Substitutions in a minibinder against MbtK

The starting design is an 80-residue minibinder with three helices and a long loop after the first, and the model finds no reliable seat for it on its target, the actinomycete lysine N-acyltransferase MbtK. Nothing here is measured: both the structures and the effects on binding are computed.

Target sequence: MHFEVLRADAQPGEPWAALADRSCPEVGPVLAEDLSAEPMKFRTDPQHRISVRPMTVGDLADVTRWVNEPHVAKWWDEHRTPEQVAAYYGPALRGEEPTRLWVWEVNGRSIGFGQDYRISDYPEYALVCSRPDAIGFDYAIGEAAFVGKGIGTAILWVYLRDIVWPAYPGASEFFAAPDHRNKASLRVLVKLGFTPGVWFDEPADGGRVDTVVGHSLDVAQVMGLNPVTR

Starting design: SREELKKIVVENLKLILEKFKPEGYFKFRPENIKPDLYDGWTDEKLIKLGKVQEEVLKSPDKSKEGFKKFVKQYVEIRLS

This is the structural model for those sequences.
Amino acid sequence: MHFEVLRADAQPGEPWAALADRSCPEVGPVLAEDLSAEPMKFRTDPQHRISVRPMTVGDLADVTRWVNEPHVAKWWDEHRTPEQVAAYYGPALRGEEPTRLWVWEVNGRSIGFGQDYRISDYPEYALVCSRPDAIGFDYAIGEAAFVGKGIGTAILWVYLRDIVWPAYPGASEFFAAPDHRNKASLRVLVKLGFTPGVWFDEPADGGRVDTVVGHSLDVAQVMGLNPVTR
Amino acid sequence: SREELKKIVVENLKLILEKFKPEGYFKFRPENIKPDLYDGWTDEKLIKLGKVQEEVLKSPDKSKEGFKKFVKQYVEIRLS
Repeated sequence: MHFEVLRADAQPGEPWAALADRSCPEVGPVLAEDLSAEPMKFRTDPQHRISVRPMTVGDLADVTRWVNEPHVAKWWDEHRTPEQVAAYYGPALRGEEPTRLWVWEVNGRSIGFGQDYRISDYPEYALVCSRPDAIGFDYAIGEAAFVGKGIGTAILWVYLRDIVWPAYPGASEFFAAPDHRNKASLRVLVKLGFTPGVWFDEPADGGRVDTVVGHSLDVAQVMGLNPVTR
Repeated sequence: SREELKKIVVENLKLILEKFKPEGYFKFRPENIKPDLYDGWTDEKLIKLGKVQEEVLKSPDKSKEGFKKFVKQYVEIRLS
């Protein structure tokens, strides 16, 4: 019932992302069970192969379409035109900012994206974030057909364990702070073992201020668990 | 008291933000900064932060570089 047990063809030393990509139907239950003594309730359908790849400039057309989808647009920034999206994400893609950008895929189809960053690299955010020493991340499932099916939770887990964790040696915490009204995102984070924390205000485009709820994952407790039961 | 330390640190942070008027990805309104932001800080770290904030407020430096230096010190205290 564990991540590696779900993959009959796994090889020693094979990265978790490759294991998950080969149509493993159960992603994350091993680690969630070890953390909580109960399996996580999320599942991947065996017909849904998950992968995460680096974003390139060619992906920005999809990002533009996704940020204009109603289920994304109500929570995300006001970067709506192709030119605005390119101006906003372009610096990271060119290596001019430390934020990393990733495309999330199901069966080779691009369905969403994520970003990760060291919060302390962004001074204004570090001062208002309750965990300025953490690794921050944001994500969106752009394709509406994949919203609310548990696939986003499974990909987020694969992304955090296989992409984010290896990139930040010494990090003790992962942090995200969804709007307090965004029940779907809050539920996803709690399912993955994040602990809700301090509420704080974030400025948003158009002079709006969003009230967000910090959520923290203890990296050593969750990611360092020994996967001895396969 | 601990509650007094948190209030002092919040007031000093508001003054620092007014001094530097920073720009960036997340714009914020200093009046919305609450003492519970510091619930995870020890008394020793709050005292150390307060001393750093006093030095920053005494300095004439209003530059982006000065603000980044303060944030670096802030994060170093958090991690210590």

Each candidate is made from, and compared with, the best design so far, called the parent.

Q: What does Arg78→Gly, in the binder's third helix, do?

A: The calculation favors it, and it becomes the parent. The binder now takes a definite position, with Gly78 just brushing target Pro132. A plausible reading is that the long, charged arginine prevents the helix from approaching this target loop, whereas glycine leaves room.

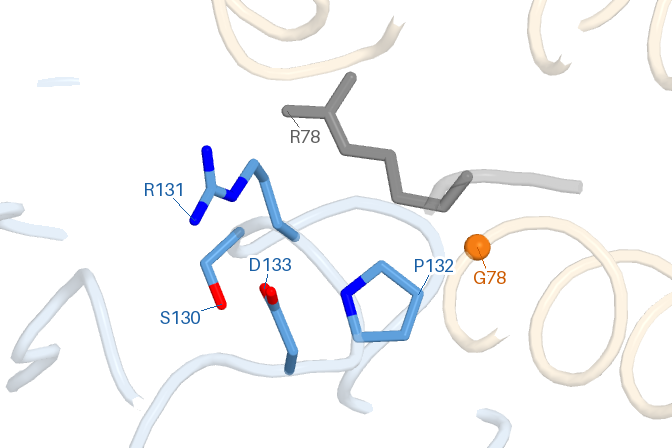
Arg78→Gly beside target Ser130, Arg131, Pro132 and Asp133, with the old residue in gray, the new in orange and the target's in blue. Dashes in these pictures mark polar contacts in a single prediction; the description keeps to bonds found in a majority of the models.

Q: How do the loop substitutions Tyr25→Asp, Ile33→Ala and Leu37→Pro fare with Leu79→Tyr in the third helix?

A: They are strongly disfavored, so the parent stays. In the parent, Leu37 rests on target Cys129, Leu79 lies against target Pro132 and Asp133, Tyr25 grazes target Asp201, Glu202 and Pro203, and Ile33 has no lasting partner. The candidate cannot be placed reliably. Aspartate near acidic residues, a loop constrained by proline or a crowding tyrosine could each contribute.

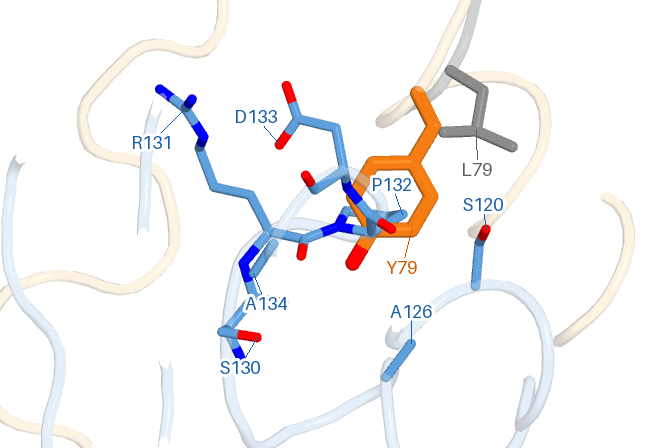
Leu79→Tyr near target Arg131, Pro132 and Asp133, with the candidate superimposed on the parent's pose.

Q: What comes of Leu13→Val in the first helix, together with Tyr25→Phe, Phe26→Val and Arg29→Gln in the loop?

A: This candidate is disfavored and set aside. Gln29 loses arginine's salt bridge to target Asp201 and hydrogen bond to Thr211. Val26 keeps target Tyr125 and Phe200 but gives up Glu124 and Val128. The binder's Val13 and Phe28 fall away from target Leu127, and its Gly40 and Trp41 from target Arg131. New packing by Phe25 on target Tyr125 and Val75 on target Ser120 apparently cannot compensate, though no substitution can be blamed alone.

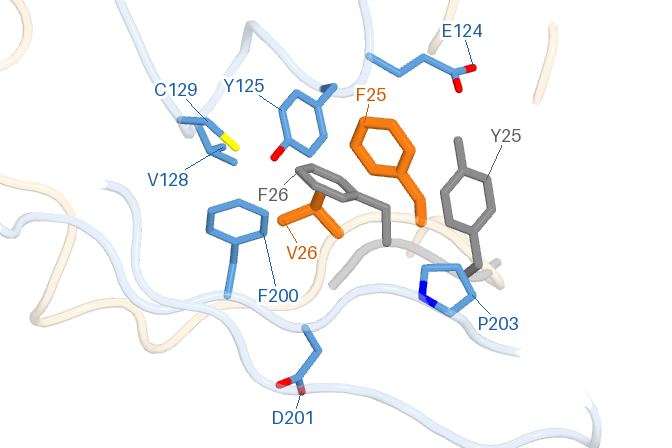
Phe26→Val and Tyr25→Phe among target Glu124, Tyr125, Val128, Phe200 and Pro203.

Q: And Leu13→Ala, Phe26→Val, Trp41→Tyr and Val75→Met, spread over the first helix, loop and third helix?

A: The calculation heavily disfavors the set, and the parent stands. No dependable arrangement remains. The parent's Phe26 nestles among target Glu124, Tyr125, Val128 and Phe200, its Trp41 meets target Arg131 and Pro132, its Val75 sits on target Pro123, and its Leu13 skims target Leu127. Resizing all these side chains probably spoils the fit in several places.

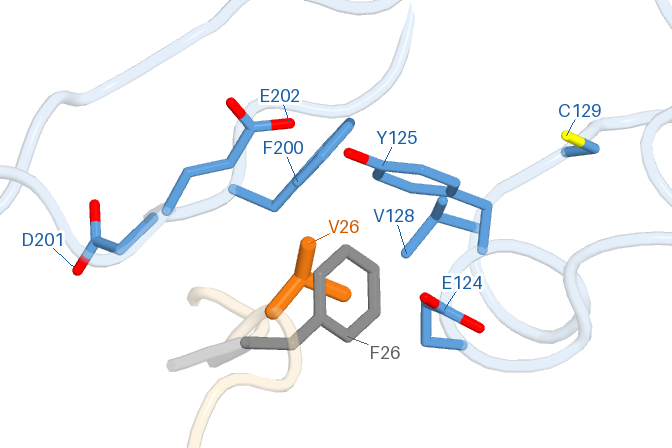
Phe26→Val with target Glu124, Tyr125, Val128 and Phe200.

Q: What is the effect of Asn32→His in the loop?

A: It is neither favored nor disfavored, and is not kept. Either side chain lies against target Trp199, so the added ring seems to offer little. Elsewhere, binder Val75 gains target Ser120, while binder Gly40 and Trp41 let go of target Arg131.

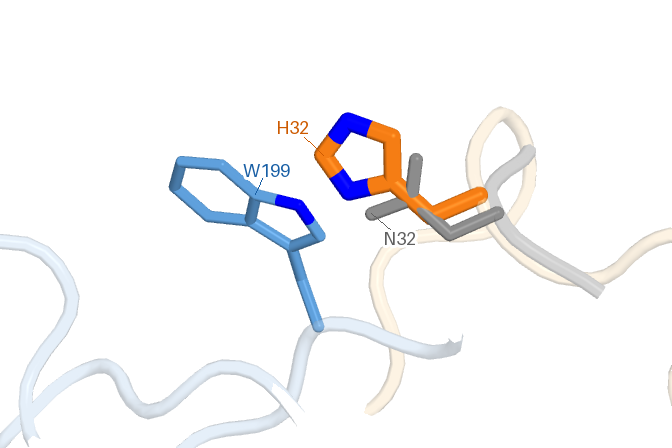
Asn32→His next to target Trp199.

Q: How does Tyr25→Thr, also in the loop, compare?

A: It comes out about level, leaving the parent in place. Tyrosine's glancing contact with target Asp201, Glu202 and Pro203 becomes an equally light one with Tyr125 and Pro203, suggesting that the ring contributes little in this parent. The binder also sheds contacts with target Arg131 and Pro132 at no evident net cost.

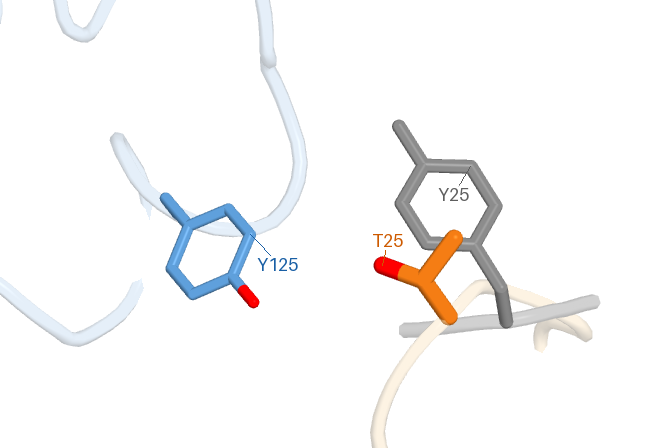
Tyr25→Thr near target Tyr125, with the parent superimposed on the candidate's pose.

Q: What happens with Leu17→Met in the first helix, Tyr25→Met and Phe28→His in the loop, and Val75→Met in the third helix?

A: The combination is strongly disfavored and is dropped. Its placement is uncertain, so only the old contacts offer clues. The parent's Phe28 covers target Leu127 and Val128, with binder Leu17 at the edge of that patch. The more polar histidine may suit this greasy surface poorly, and methionine may fit target Pro123 less well than Val75 does.

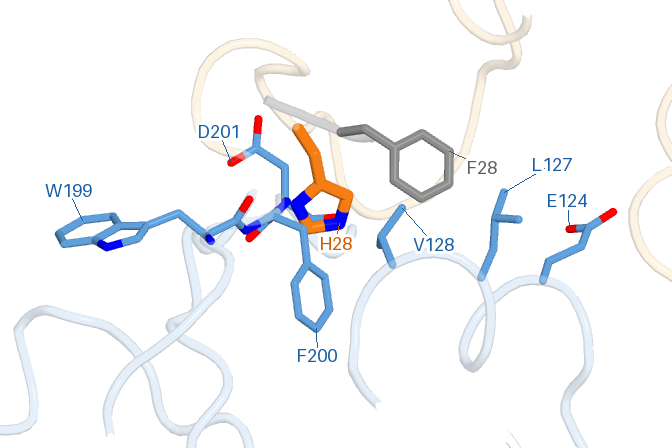
Phe28→His near target Leu127 and Val128, with the candidate overlaid on the parent's pose.

Q: What about Val75→Gln alone?

A: The calculation disfavors it, so valine stays. Valine offers a compact nonpolar surface to the ring of target Pro123, and with glutamine the binder has no settled position. The site seems to prefer a short hydrophobic side chain, which would also fit the results for both candidates carrying Met75.

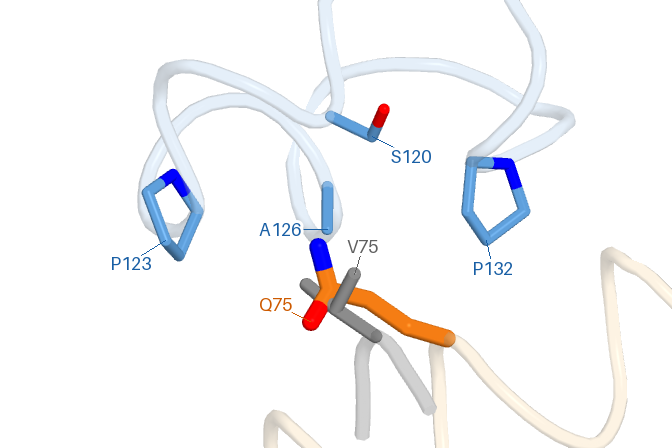
Val75→Gln with target Ser120, Pro123, Ala126 and Pro132.

Q: Where does the loop substitution Ile33→Val land?

A: The calculation has no clear preference, and Ile33 is retained. Neither side chain holds a persistent target contact here, which may be why removing a carbon matters little. Added packing by binder Arg29 on target Thr211 and binder Tyr74 on target Ala126 brings no clear advantage.

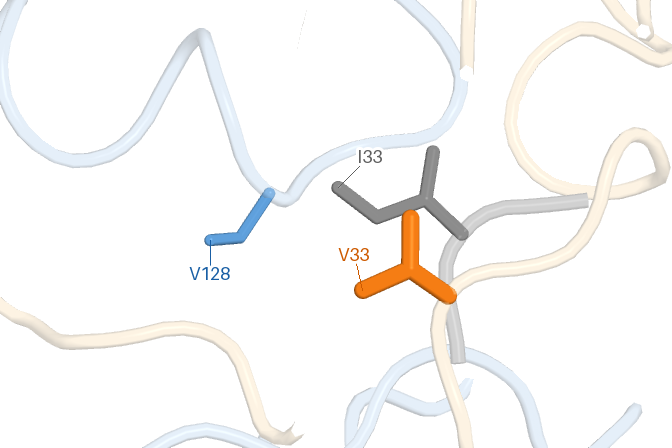
Ile33→Val near target Val128.

Q: What follows from Phe70→Arg in the third helix?

A: It is disfavored by a wide margin, and the parent is unchanged. Phe70 leans on target Leu127, whereas the arginine candidate cannot be positioned with confidence. A charge is probably costly against this hydrophobic spot, and losing the ring might also unsettle the binder's own fold.

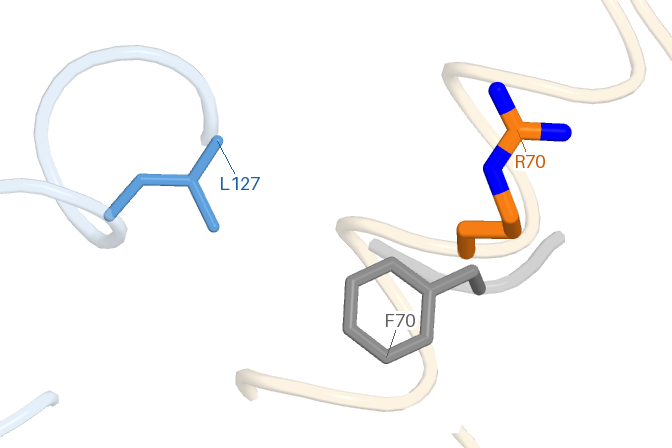
Phe70→Arg beside target Leu127.

Q: How does Phe26→Ile in the loop fare?

A: Strongly favored, it becomes the parent. Ile26 still contacts target Glu124, Tyr125 and Phe200, gives up Val128, and adds a hydrogen bond from its backbone to Glu124. Binder Tyr25 also makes a backbone bond to target Glu124 and meets Tyr122, while binder Arg29 reaches target Phe200. Some packing on target Arg131 and Pro132 is lost. Isoleucine may let the loop settle closer while still filling the site. The smaller valine appears here only in disfavored combinations, so shrinking the side chain is no general rule.

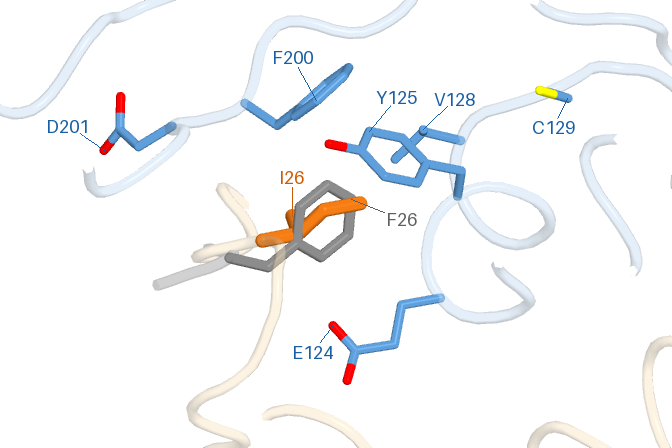
Phe26→Ile among target Glu124, Tyr125, Val128 and Phe200.

Q: What results from Ile26→Phe, Phe28→Asn and Ile33→Phe in the loop, plus Leu79→Asn in the third helix?

A: The calculation sharply disfavors this candidate, and it goes no further. Phe26 retains only target Glu124, and Asn28 leaves target Leu127 and Val128. Backbone hydrogen bonds from binder Tyr25 to target Glu124 and binder Lys27 to target Asp201 disappear. Phe33 does reach target Val128, and Asn79 adds a bond to the backbone of target Asp133, but the loop's losses appear to dominate.

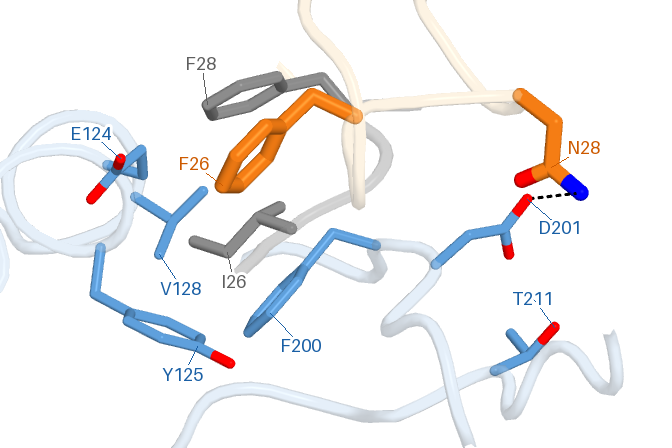
Ile26→Phe and Phe28→Asn near target Glu124, Val128 and Asp201, with the parent overlaid on the candidate's pose.

Q: How about Leu13→Lys, Ile26→Tyr, Arg29→His and Val75→Tyr together?

A: They are heavily disfavored, and none is kept. The model offers no trustworthy placement. Histidine is unlikely to reproduce Arg29's salt bridge to target Asp201, the tyrosines may crowd sites that Ile26 and Val75 fill compactly, and lysine brings a charge near target Leu127. Their shares cannot be separated.

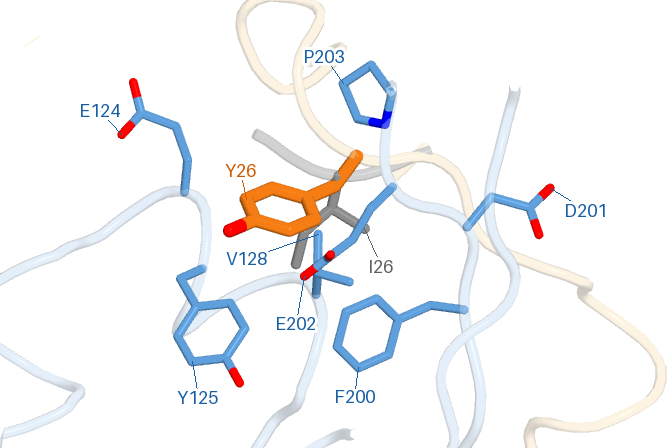
Ile26→Tyr with target Glu124, Tyr125, Phe200 and Asp201.

Q: What do Glu23→His, Phe28→Ile and Asn32→Thr in the loop do alongside Lys45→Gln in the second helix?

A: The calculation favors the group, and all four pass into the new parent. Ile28 preserves the hydrophobic contact with target Leu127 and Val128. Thr32 stays against target Trp199 and adds a hydrogen bond to its backbone, as does the backbone of binder Arg29. Gln45 bonds to target Arg131, where lysine had no stable partner, while position 23 remains out of steady contact. The extra hydrogen bonds plausibly outweigh lost packing on target Tyr122, Glu124 and Phe200, but the credit belongs to the set.

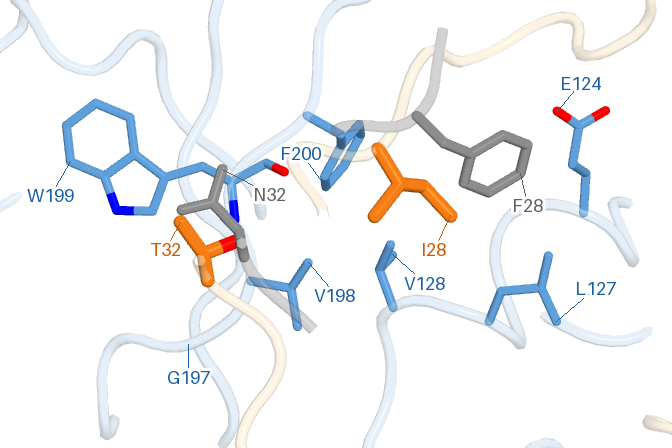
Phe28→Ile and Asn32→Thr with target Leu127, Val128, Val198 and Trp199.

Q: What does Gln45→Arg in the second helix change?

A: The result is roughly a tie, so Gln45 stays. Its hydrogen bond to target Arg131 gives way to a close approach of positive charges. Binder Val71 gains target Glu124, while contacts with target Ser130 and Ala126 are lost. The contacts do not explain the lack of a penalty.

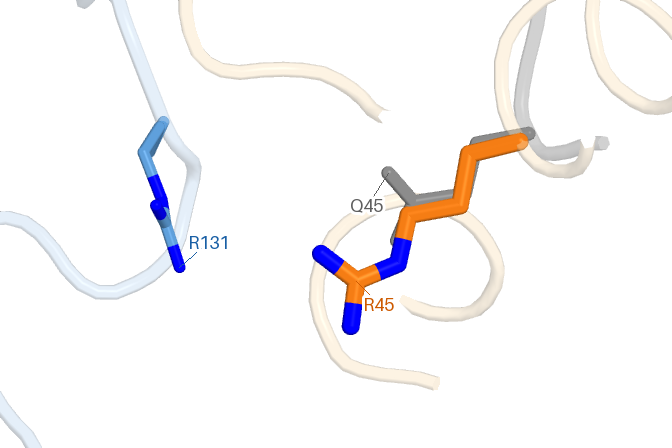
Gln45→Arg beside target Arg131.

The best design overall carries Glu23→His, Phe26→Ile, Phe28→Ile, Asn32→Thr, Lys45→Gln and Arg78→Gly. The calculation strongly favors it over the start and models its interface with confidence.

Final design: SREELKKIVVENLKLILEKFKPHGYIKIRPETIKPDLYDGWTDEQLIKLGKVQEEVLKSPDKSKEGFKKFVKQYVEIGLS

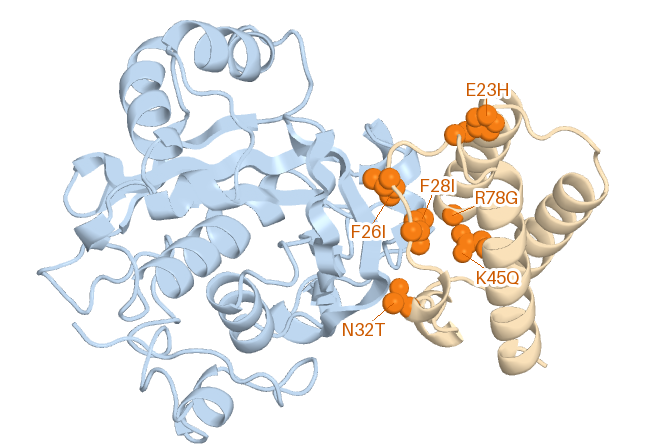
The whole final complex, with the target in pale blue, the binder in pale orange and side chains that differ from the start as orange spheres.

Against this target, the predictions favor a binder loop that hydrogen-bonds along the target strand at Trp199 and Asp201 while covering the neighboring helix from Glu124 to Val128. In the binder, the clearest gain within that loop is isoleucine at 26. With less direct evidence, the predictions also favor a hydrophobic residue at 28, arginine at 29 to pair with target Asp201, and a small hydrogen-bonding residue such as threonine at 32. Binder Leu37, Trp41 and Leu79 cover the target loop from Cys129 to Asp133, and the third helix fares best with phenylalanine at 70, compact valine at 75 and glycine rather than arginine at 78.

Binder positions 25, 32, 33 and 45 tolerate the single substitutions tried. The predictions argue against a positive charge at 70 or a longer polar side chain at 75 and, from combined substitutions only, against polar residues at 28 or giving up the salt bridge at 29.